# Mutating a nanobody against an Actinomycetes polyketide cyclase

The target was a polyketide cyclase from Actinomycetes.

Target sequence: MRFSMSRHISAPAEEVWVLLTDVGRWPEWGPSVTGAELYAPCLMAGSTGRVRTLPGITLPFTVTEFDAGRSWSWAVAGIRATGHAVVPEGEGCRLTFTVPWWAPAYLPVCAAALRRIAKITARPVSPP

Starting nanobody: QVKLQESGGGLVQPGESLTLSCAVSVRGFSKYNVGWYRQAPGKQREMVASIYNTGKTFYLDSVKGRFTVSRDNTKNTVKLQMNSLKPEDTAIYYCNAGAVILLLAYEYWGQGTQVTVSS

Co-folded model of the target and the binder:
């Protein structure tokens, strides 16, 4: 059993996927992430790295599941963490974050992350 | 150090009852959500029941009405009362506890206790 939050994003799935997998950009949308380093050329199954979550707290991570262009999940300090999936939907995509059953308290953080991603990828429309 | 220890497993006949207990040796136990999983040979591990720190419970459909999960925050224990046991309930039962505290995740697993219901 897992809980999830989903949101439609106006940008193509490919654009959102780059945002999800570029660890240097995680602090832009992850409310609990202040920095990250990947110990591999790119994110893939088994990739390891470190994530900074709160002032002075840096934790190792491992990518536990990876389906290129579609989804990935990770463990932080050996503990199951979030899952992330993106699927084309209309002219944009549907972005879904999942948490372990015992972690519903993290769903508001997921909701905030989804809102930030939607804002980062929004198309400015300013007719003259 | 052992953080979760299950007890109360054994061999029983169909229709009998067992009570499993999980001792959870963690600071701030009242903030943890606790679940019982089971794994039969050759099968995927499945959640059977869970109890949240609020007291809210969840049950797998096949055990609903037969199994009851409860917690005692003063004794740091979670119990699984299993009534009307069937051969299909035969499995290793695991206690699992997790919490998010100040944005940090904590998760622990027990070693498991065998429940066998003869056919």

All structures and effects on binding were computed predictions, not measurements.

## Asparagine 96 to isoleucine, leucine 103 to phenylalanine

Scoring these two mutations in the binder's CDR3 loop suggested much poorer binding than the starting design, which remained the parent sequence. Asn96 had grazed target Arg80, Trp101 and Trp102, while Leu103 had brushed target Leu54 and Val109. The variant had no reliable pose, and neither mutation could be singled out.

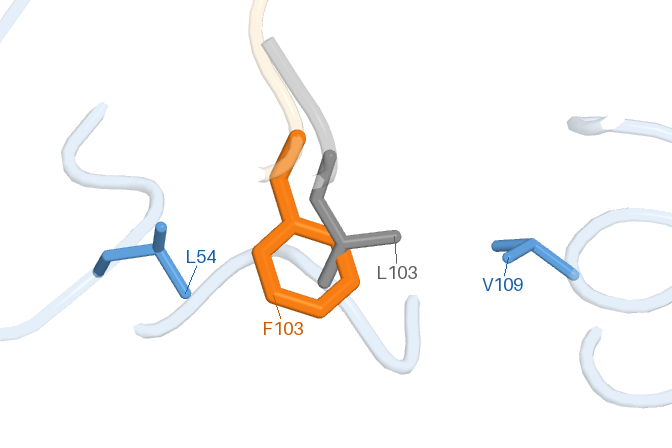
Leucine 103 to phenylalanine on the parent's pose near target Leu54 and Val109, with the old side chain gray, the new one orange and target residues blue. These views use one predicted model apiece and draw its polar contacts as dashes; only those that persist from model to model count as bonds in the text.

## Tyrosine 52 to histidine

With this CDR2 mutation, the nanobody was predicted to bind more loosely. Tyr52 had rested against target Phe3, Trp101 and Pro104 and hydrogen-bonded to the Trp101 backbone. His52 instead bonded to the backbone of target Tyr39 and Ala40, in a different pose. The shorter ring probably could not reproduce tyrosine's contacts.

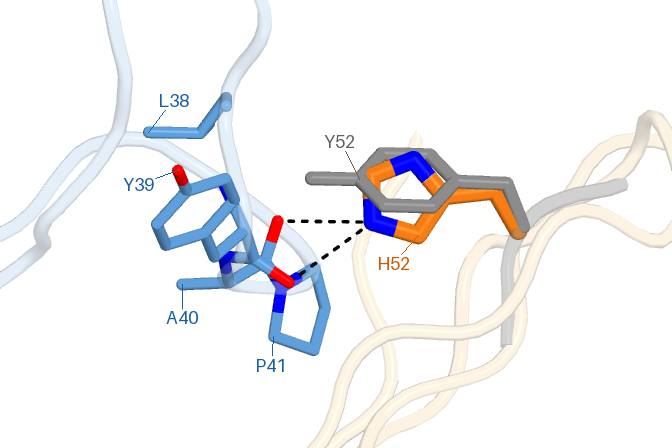
Tyrosine 52 to histidine near target Tyr39 and Ala40, with the parent overlaid on the new pose.

## Valine 100 to serine, glutamate 107 to glutamine

The prediction placed this CDR3 pair far below the parent sequence. Val100 had packed against target Ala103 and Tyr106. Glu107 had touched target Ile79, hydrogen-bonded to Trp102 and formed a salt bridge with Arg80. No convincing pose emerged, possibly because nonpolar packing, the charge or both were lost.

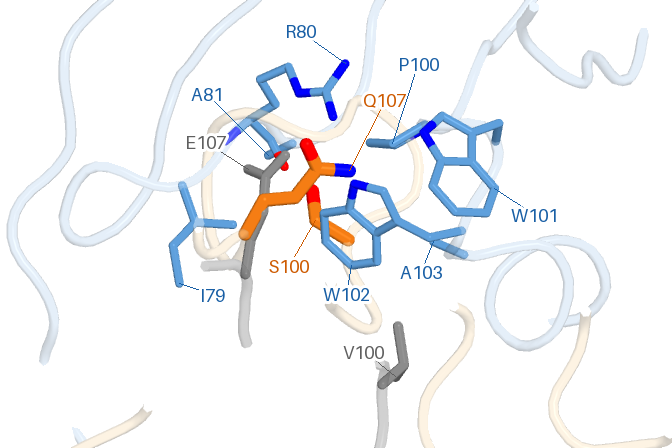
Valine 100 to serine and glutamate 107 to glutamine, overlaid near target Arg80, Trp102 and Ala103.

## Glycine 35 to leucine

Modelling this CDR1 mutation suggested much weaker binding. Gly35 had only skimmed target Trp101, yet the leucine variant could not be placed with confidence. Having no side chain, glycine may have left room for the large tryptophan ring.

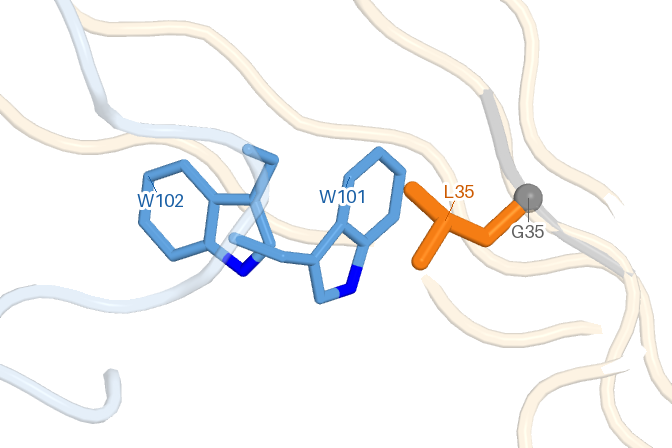
Glycine 35 to leucine, overlaid near target Trp101 and Trp102.

## Glycine 98 to valine, tyrosine 106 to isoleucine

This CDR3 variant was expected to bind far more loosely. Both original residues had lightly touched target Trp102, and binder Tyr106 had also grazed target Ile79. Branched side chains might have crowded the site or reshaped the loop, but there was no dependable pose to check.

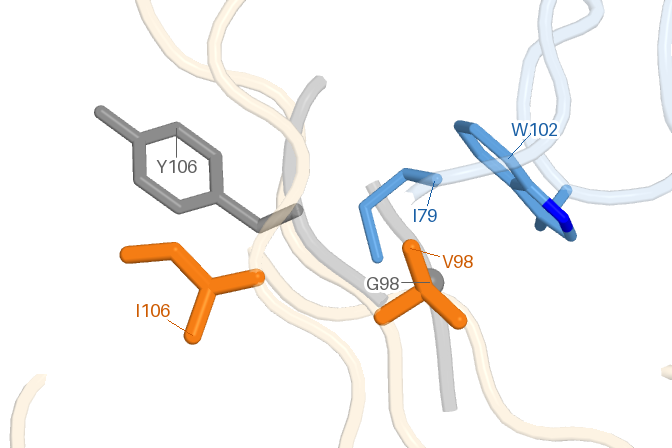
Glycine 98 to valine and tyrosine 106 to isoleucine, with target Ile79 and Trp102.

## Alanine 99 to leucine, leucine 103 to glutamine

Computed binding for this CDR3 pair fell far below that of the parent sequence. Ala99 had brushed target Trp102, and Leu103 had lain at the edge of target Leu54 and Val109. Such faint contacts did not explain why the variant lacked a credible pose.

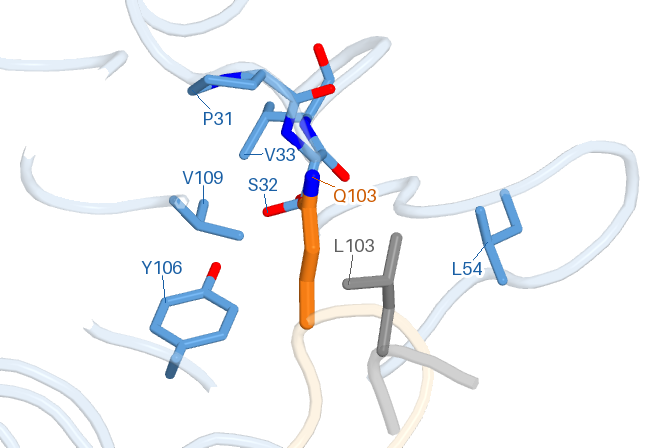
Leucine 103 to glutamine, overlaid near target Ser32, Leu54 and Val109.

## Tyrosine 52 to phenylalanine, leucine 104 to methionine

Scoring these mutations suggested much poorer binding, with no reliable pose. Phenylalanine kept the ring of binder Tyr52 but lacked its hydroxyl, the likely partner of the target's Trp101 backbone. That loss was not isolated, however, because CDR3's Leu104 had also made contact, against target Ile57.

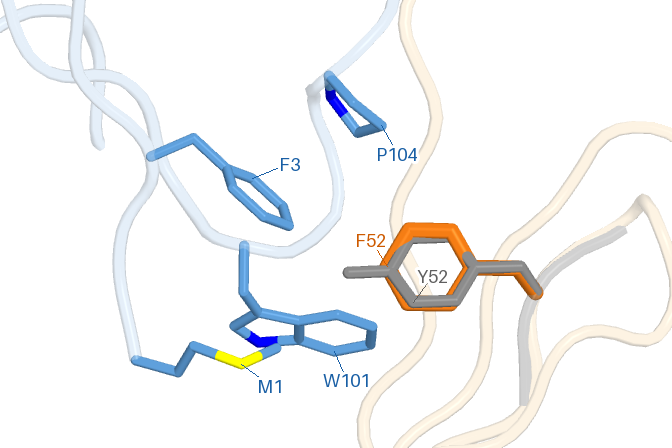
Tyrosine 52 to phenylalanine, overlaid near target Phe3, Trp101 and Pro104.

## Asparagine 96 to tryptophan

With this mutation, the nanobody was predicted to bind far less tightly. Asn96 had sat just within reach of target Arg80, Trp101 and Trp102. The variant found no convincing pose, perhaps because another bulky ring could not fit beside the target's two tryptophans.

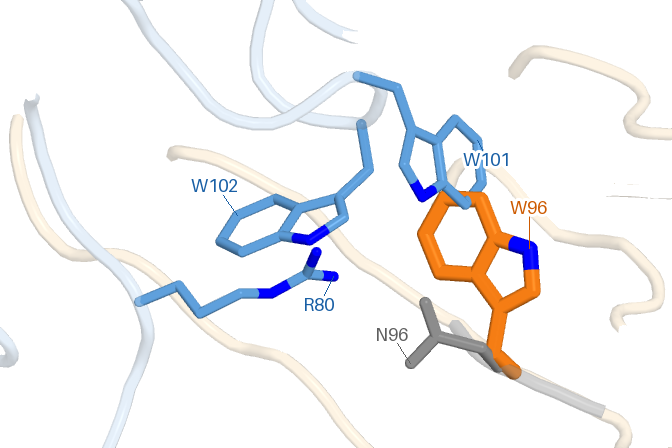
Asparagine 96 to tryptophan, overlaid near target Arg80, Trp101 and Trp102.

## Glycine 35 to alanine, tyrosine 52 to isoleucine

Modelling put this pair far below the parent sequence and left its placement uncertain. Both positions had bordered target Trp101. Alanine added a methyl group where space may have been tight, while isoleucine removed an aromatic ring and its hydroxyl. Either could have been responsible.

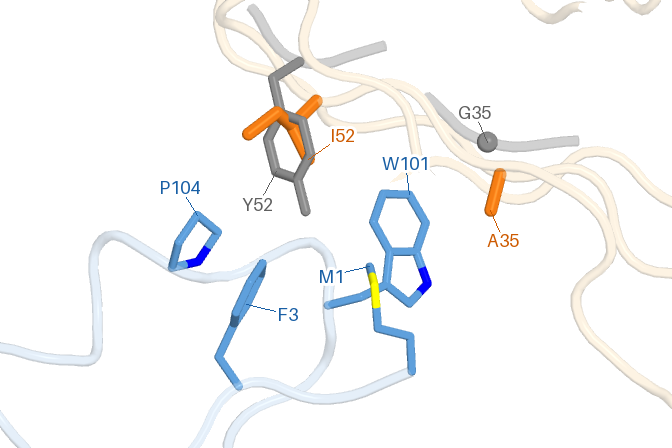
Glycine 35 to alanine and tyrosine 52 to isoleucine, with target Phe3, Trp101 and Pro104.

## Serine 50 to histidine, leucine 102 to asparagine

Scoring this pair suggested better binding, and the variant became the parent sequence. In CDR2, His50 lay against target Trp101 as serine had, while the binder's framework Met47 lost its contact with that ring. In CDR3, Asn102 grazed target Leu54 and Pro55, where leucine had made no consistent contact. Histidine may have offered the tryptophan a broader surface, and asparagine may have suited an exposed position, but neither was tested alone.

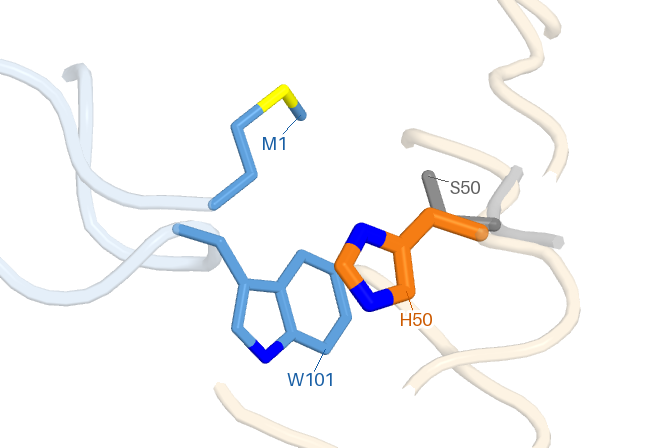
Serine 50 to histidine, with target Met1 and Trp101.

## Alanine 99 to aspartate, tyrosine 106 to isoleucine

This variant was expected to bind much more loosely than the new parent sequence, and had no trustworthy pose. Both original residues had skimmed target Trp102, with binder Tyr106 also near target Ile79. Adding charge beside these nonpolar groups, or removing a ring that supported the loop, could have been costly.

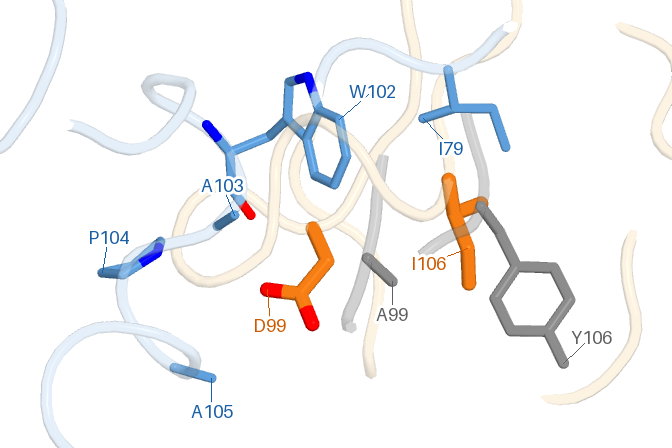
Alanine 99 to aspartate and tyrosine 106 to isoleucine, overlaid near target Ile79 and Trp102.

## Glycine 98 to methionine, tyrosine 106 to leucine

The prediction ranked this pair far below the parent sequence. Light contacts with target Trp102 and Ile79 again gave way to an uncertain pose. The binder may have needed glycine's small size at 98 or tyrosine's ring at 106, though neither position was ever changed alone.

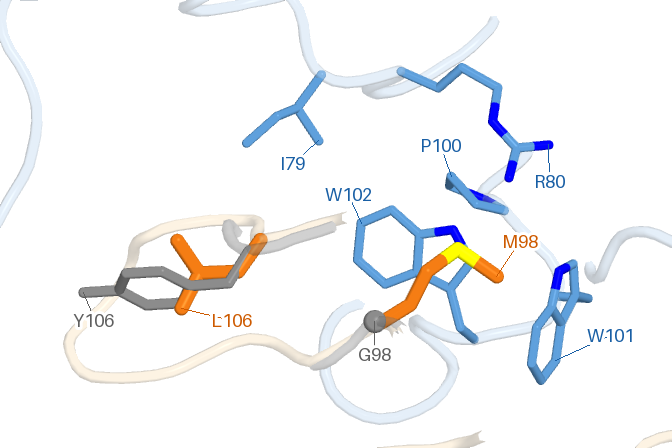
Glycine 98 to methionine and tyrosine 106 to leucine, overlaid near target Ile79 and Trp102.

## Glutamate 107 to leucine

Modelling this mutation pointed to much weaker binding, with no dependable pose. Glu107 had formed a salt bridge with target Arg80 and had both packed against and hydrogen-bonded to target Trp102. Leucine's side chain could make neither polar interaction, suggesting that nonpolar packing was not enough here.

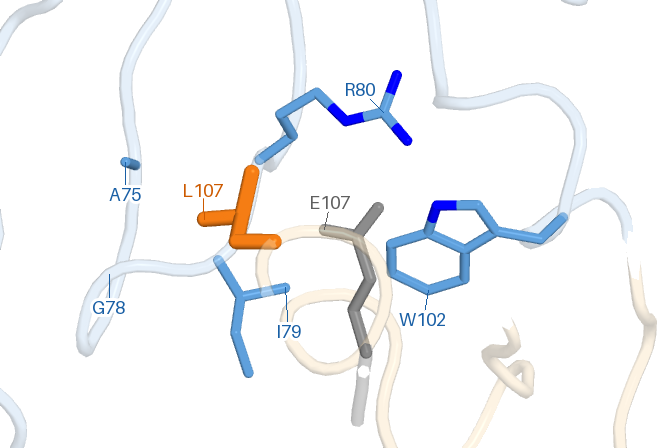
Glutamate 107 to leucine, overlaid near target Ile79, Arg80 and Trp102.

## Alanine 105 to phenylalanine

With this CDR3 mutation, the nanobody was predicted to bind far more tightly, and the variant became the parent sequence. Ala105 had packed only against target Trp102. Phe105 kept that contact and also reached target Ala81, Pro100, Ala103 and Tyr106. The ring apparently filled a largely hydrophobic hollow that alanine's methyl group had left open.

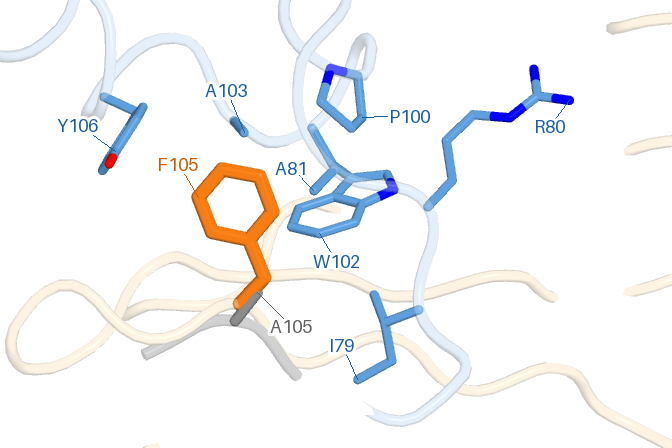
Alanine 105 to phenylalanine, with target Ala81, Pro100, Trp102, Ala103 and Tyr106.

## Phenylalanine 105 to leucine, glutamate 107 to tryptophan

Computed binding for this pair lay far below that of the parent sequence, and no credible pose emerged. The mutations removed both the newly packed ring and the glutamate hydrogen-bonded to target Trp102. Either loss, or tryptophan's bulk, might have mattered. The salt bridge to target Arg80 was already absent in this parent.

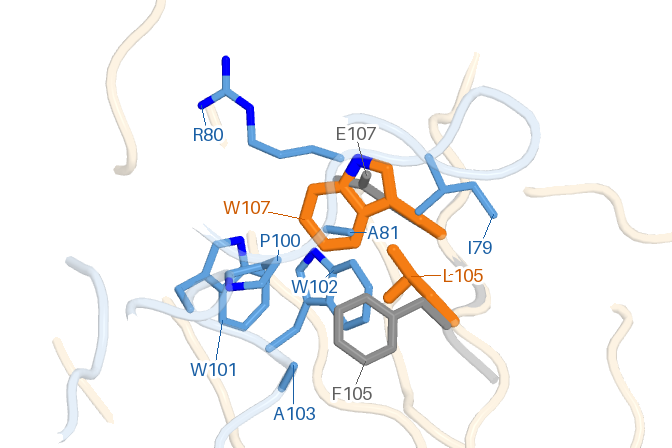
Phenylalanine 105 to leucine and glutamate 107 to tryptophan, overlaid near target Arg80, Pro100 and Trp102.

## Valine 100 to isoleucine, leucine 103 to glycine

Scoring these mutations suggested much poorer binding. Ile100 kept valine's contacts with target Ala103 and Tyr106 and added target Ala105. Leu103 had by now settled against target Leu54, whereas Gly103 made no lasting contact. Lost packing or a floppier loop may have outweighed the added contact, though isoleucine could also have contributed.

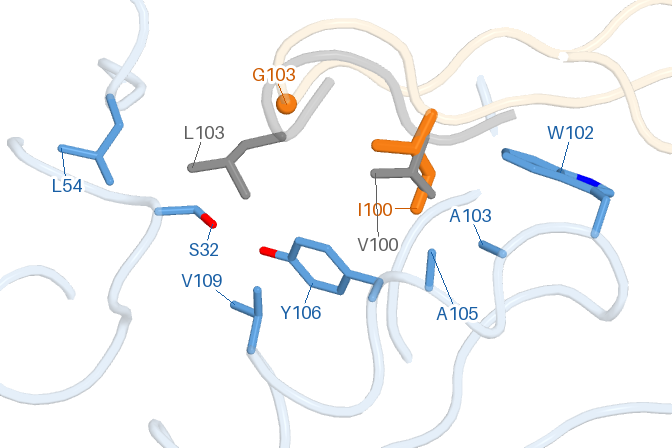
Valine 100 to isoleucine and leucine 103 to glycine, with target Leu54, Ala103, Ala105 and Tyr106.

## Phenylalanine 58 to leucine

This CDR2 variant was predicted to bind far more loosely and could not be placed reliably. Phe58 had leaned on target Met1. Aromatic rings often pair well with methionine, but that contact alone did not readily explain so large an effect.

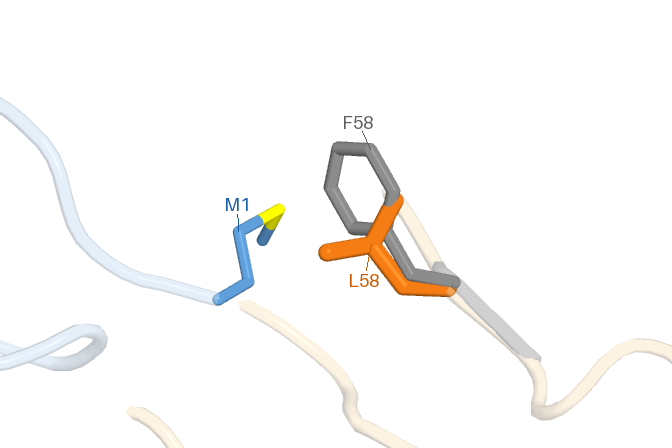
Phenylalanine 58 to leucine, overlaid near target Met1.

## The final design and what the target wants

The best design carried serine 50 to histidine, leucine 102 to asparagine and alanine 105 to phenylalanine. It was predicted to bind far better than the start, with a confidently modelled interface.

Final nanobody: QVKLQESGGGLVQPGESLTLSCAVSVRGFSKYNVGWYRQAPGKQREMVAHIYNTGKTFYLDSVKGRFTVSRDNTKNTVKLQMNSLKPEDTAIYYCNAGAVINLLFYEYWGQGTQVTVSS

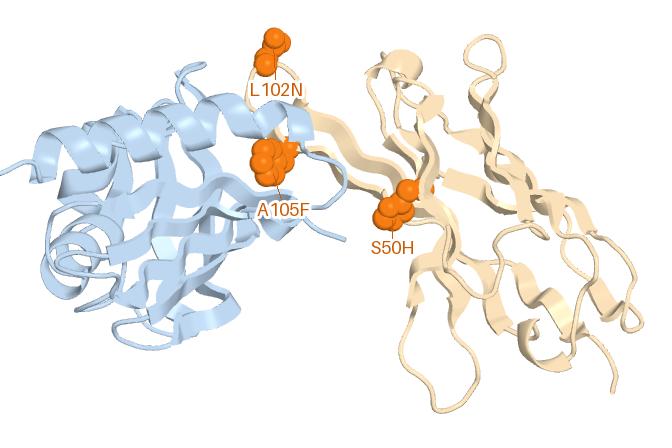
The final complex, with the target pale blue, the binder pale orange and the mutated side chains as orange spheres.

The predictions favored a binder built around the target's Trp101 and Trp102. Binder Asn33 packed against both and hydrogen-bonded to the Trp102 backbone. Binder Tyr37, His50 and Tyr52 supplied rings around target Trp101, with hydrogen bonds from both tyrosines and Asn96.

The clearest predicted gain came from an aromatic ring at binder position 105, beside target Trp102. The predictions also favored keeping a hydrogen-bonding glutamate at 107 and phenylalanine at 58. Nonpolar side chains at 100, 103 and 104 completed the interface, with Leu104 now against target Thr53, although their separate contributions were untested.

The changes to avoid, by these predictions, were added bulk at binder positions 35 and 96 and replacement of Tyr52, Phe58 or Glu107. Paired mutations also suggested caution at binder Gly98, Ala99 and Tyr106. A faint contact did not mean there was room to spare.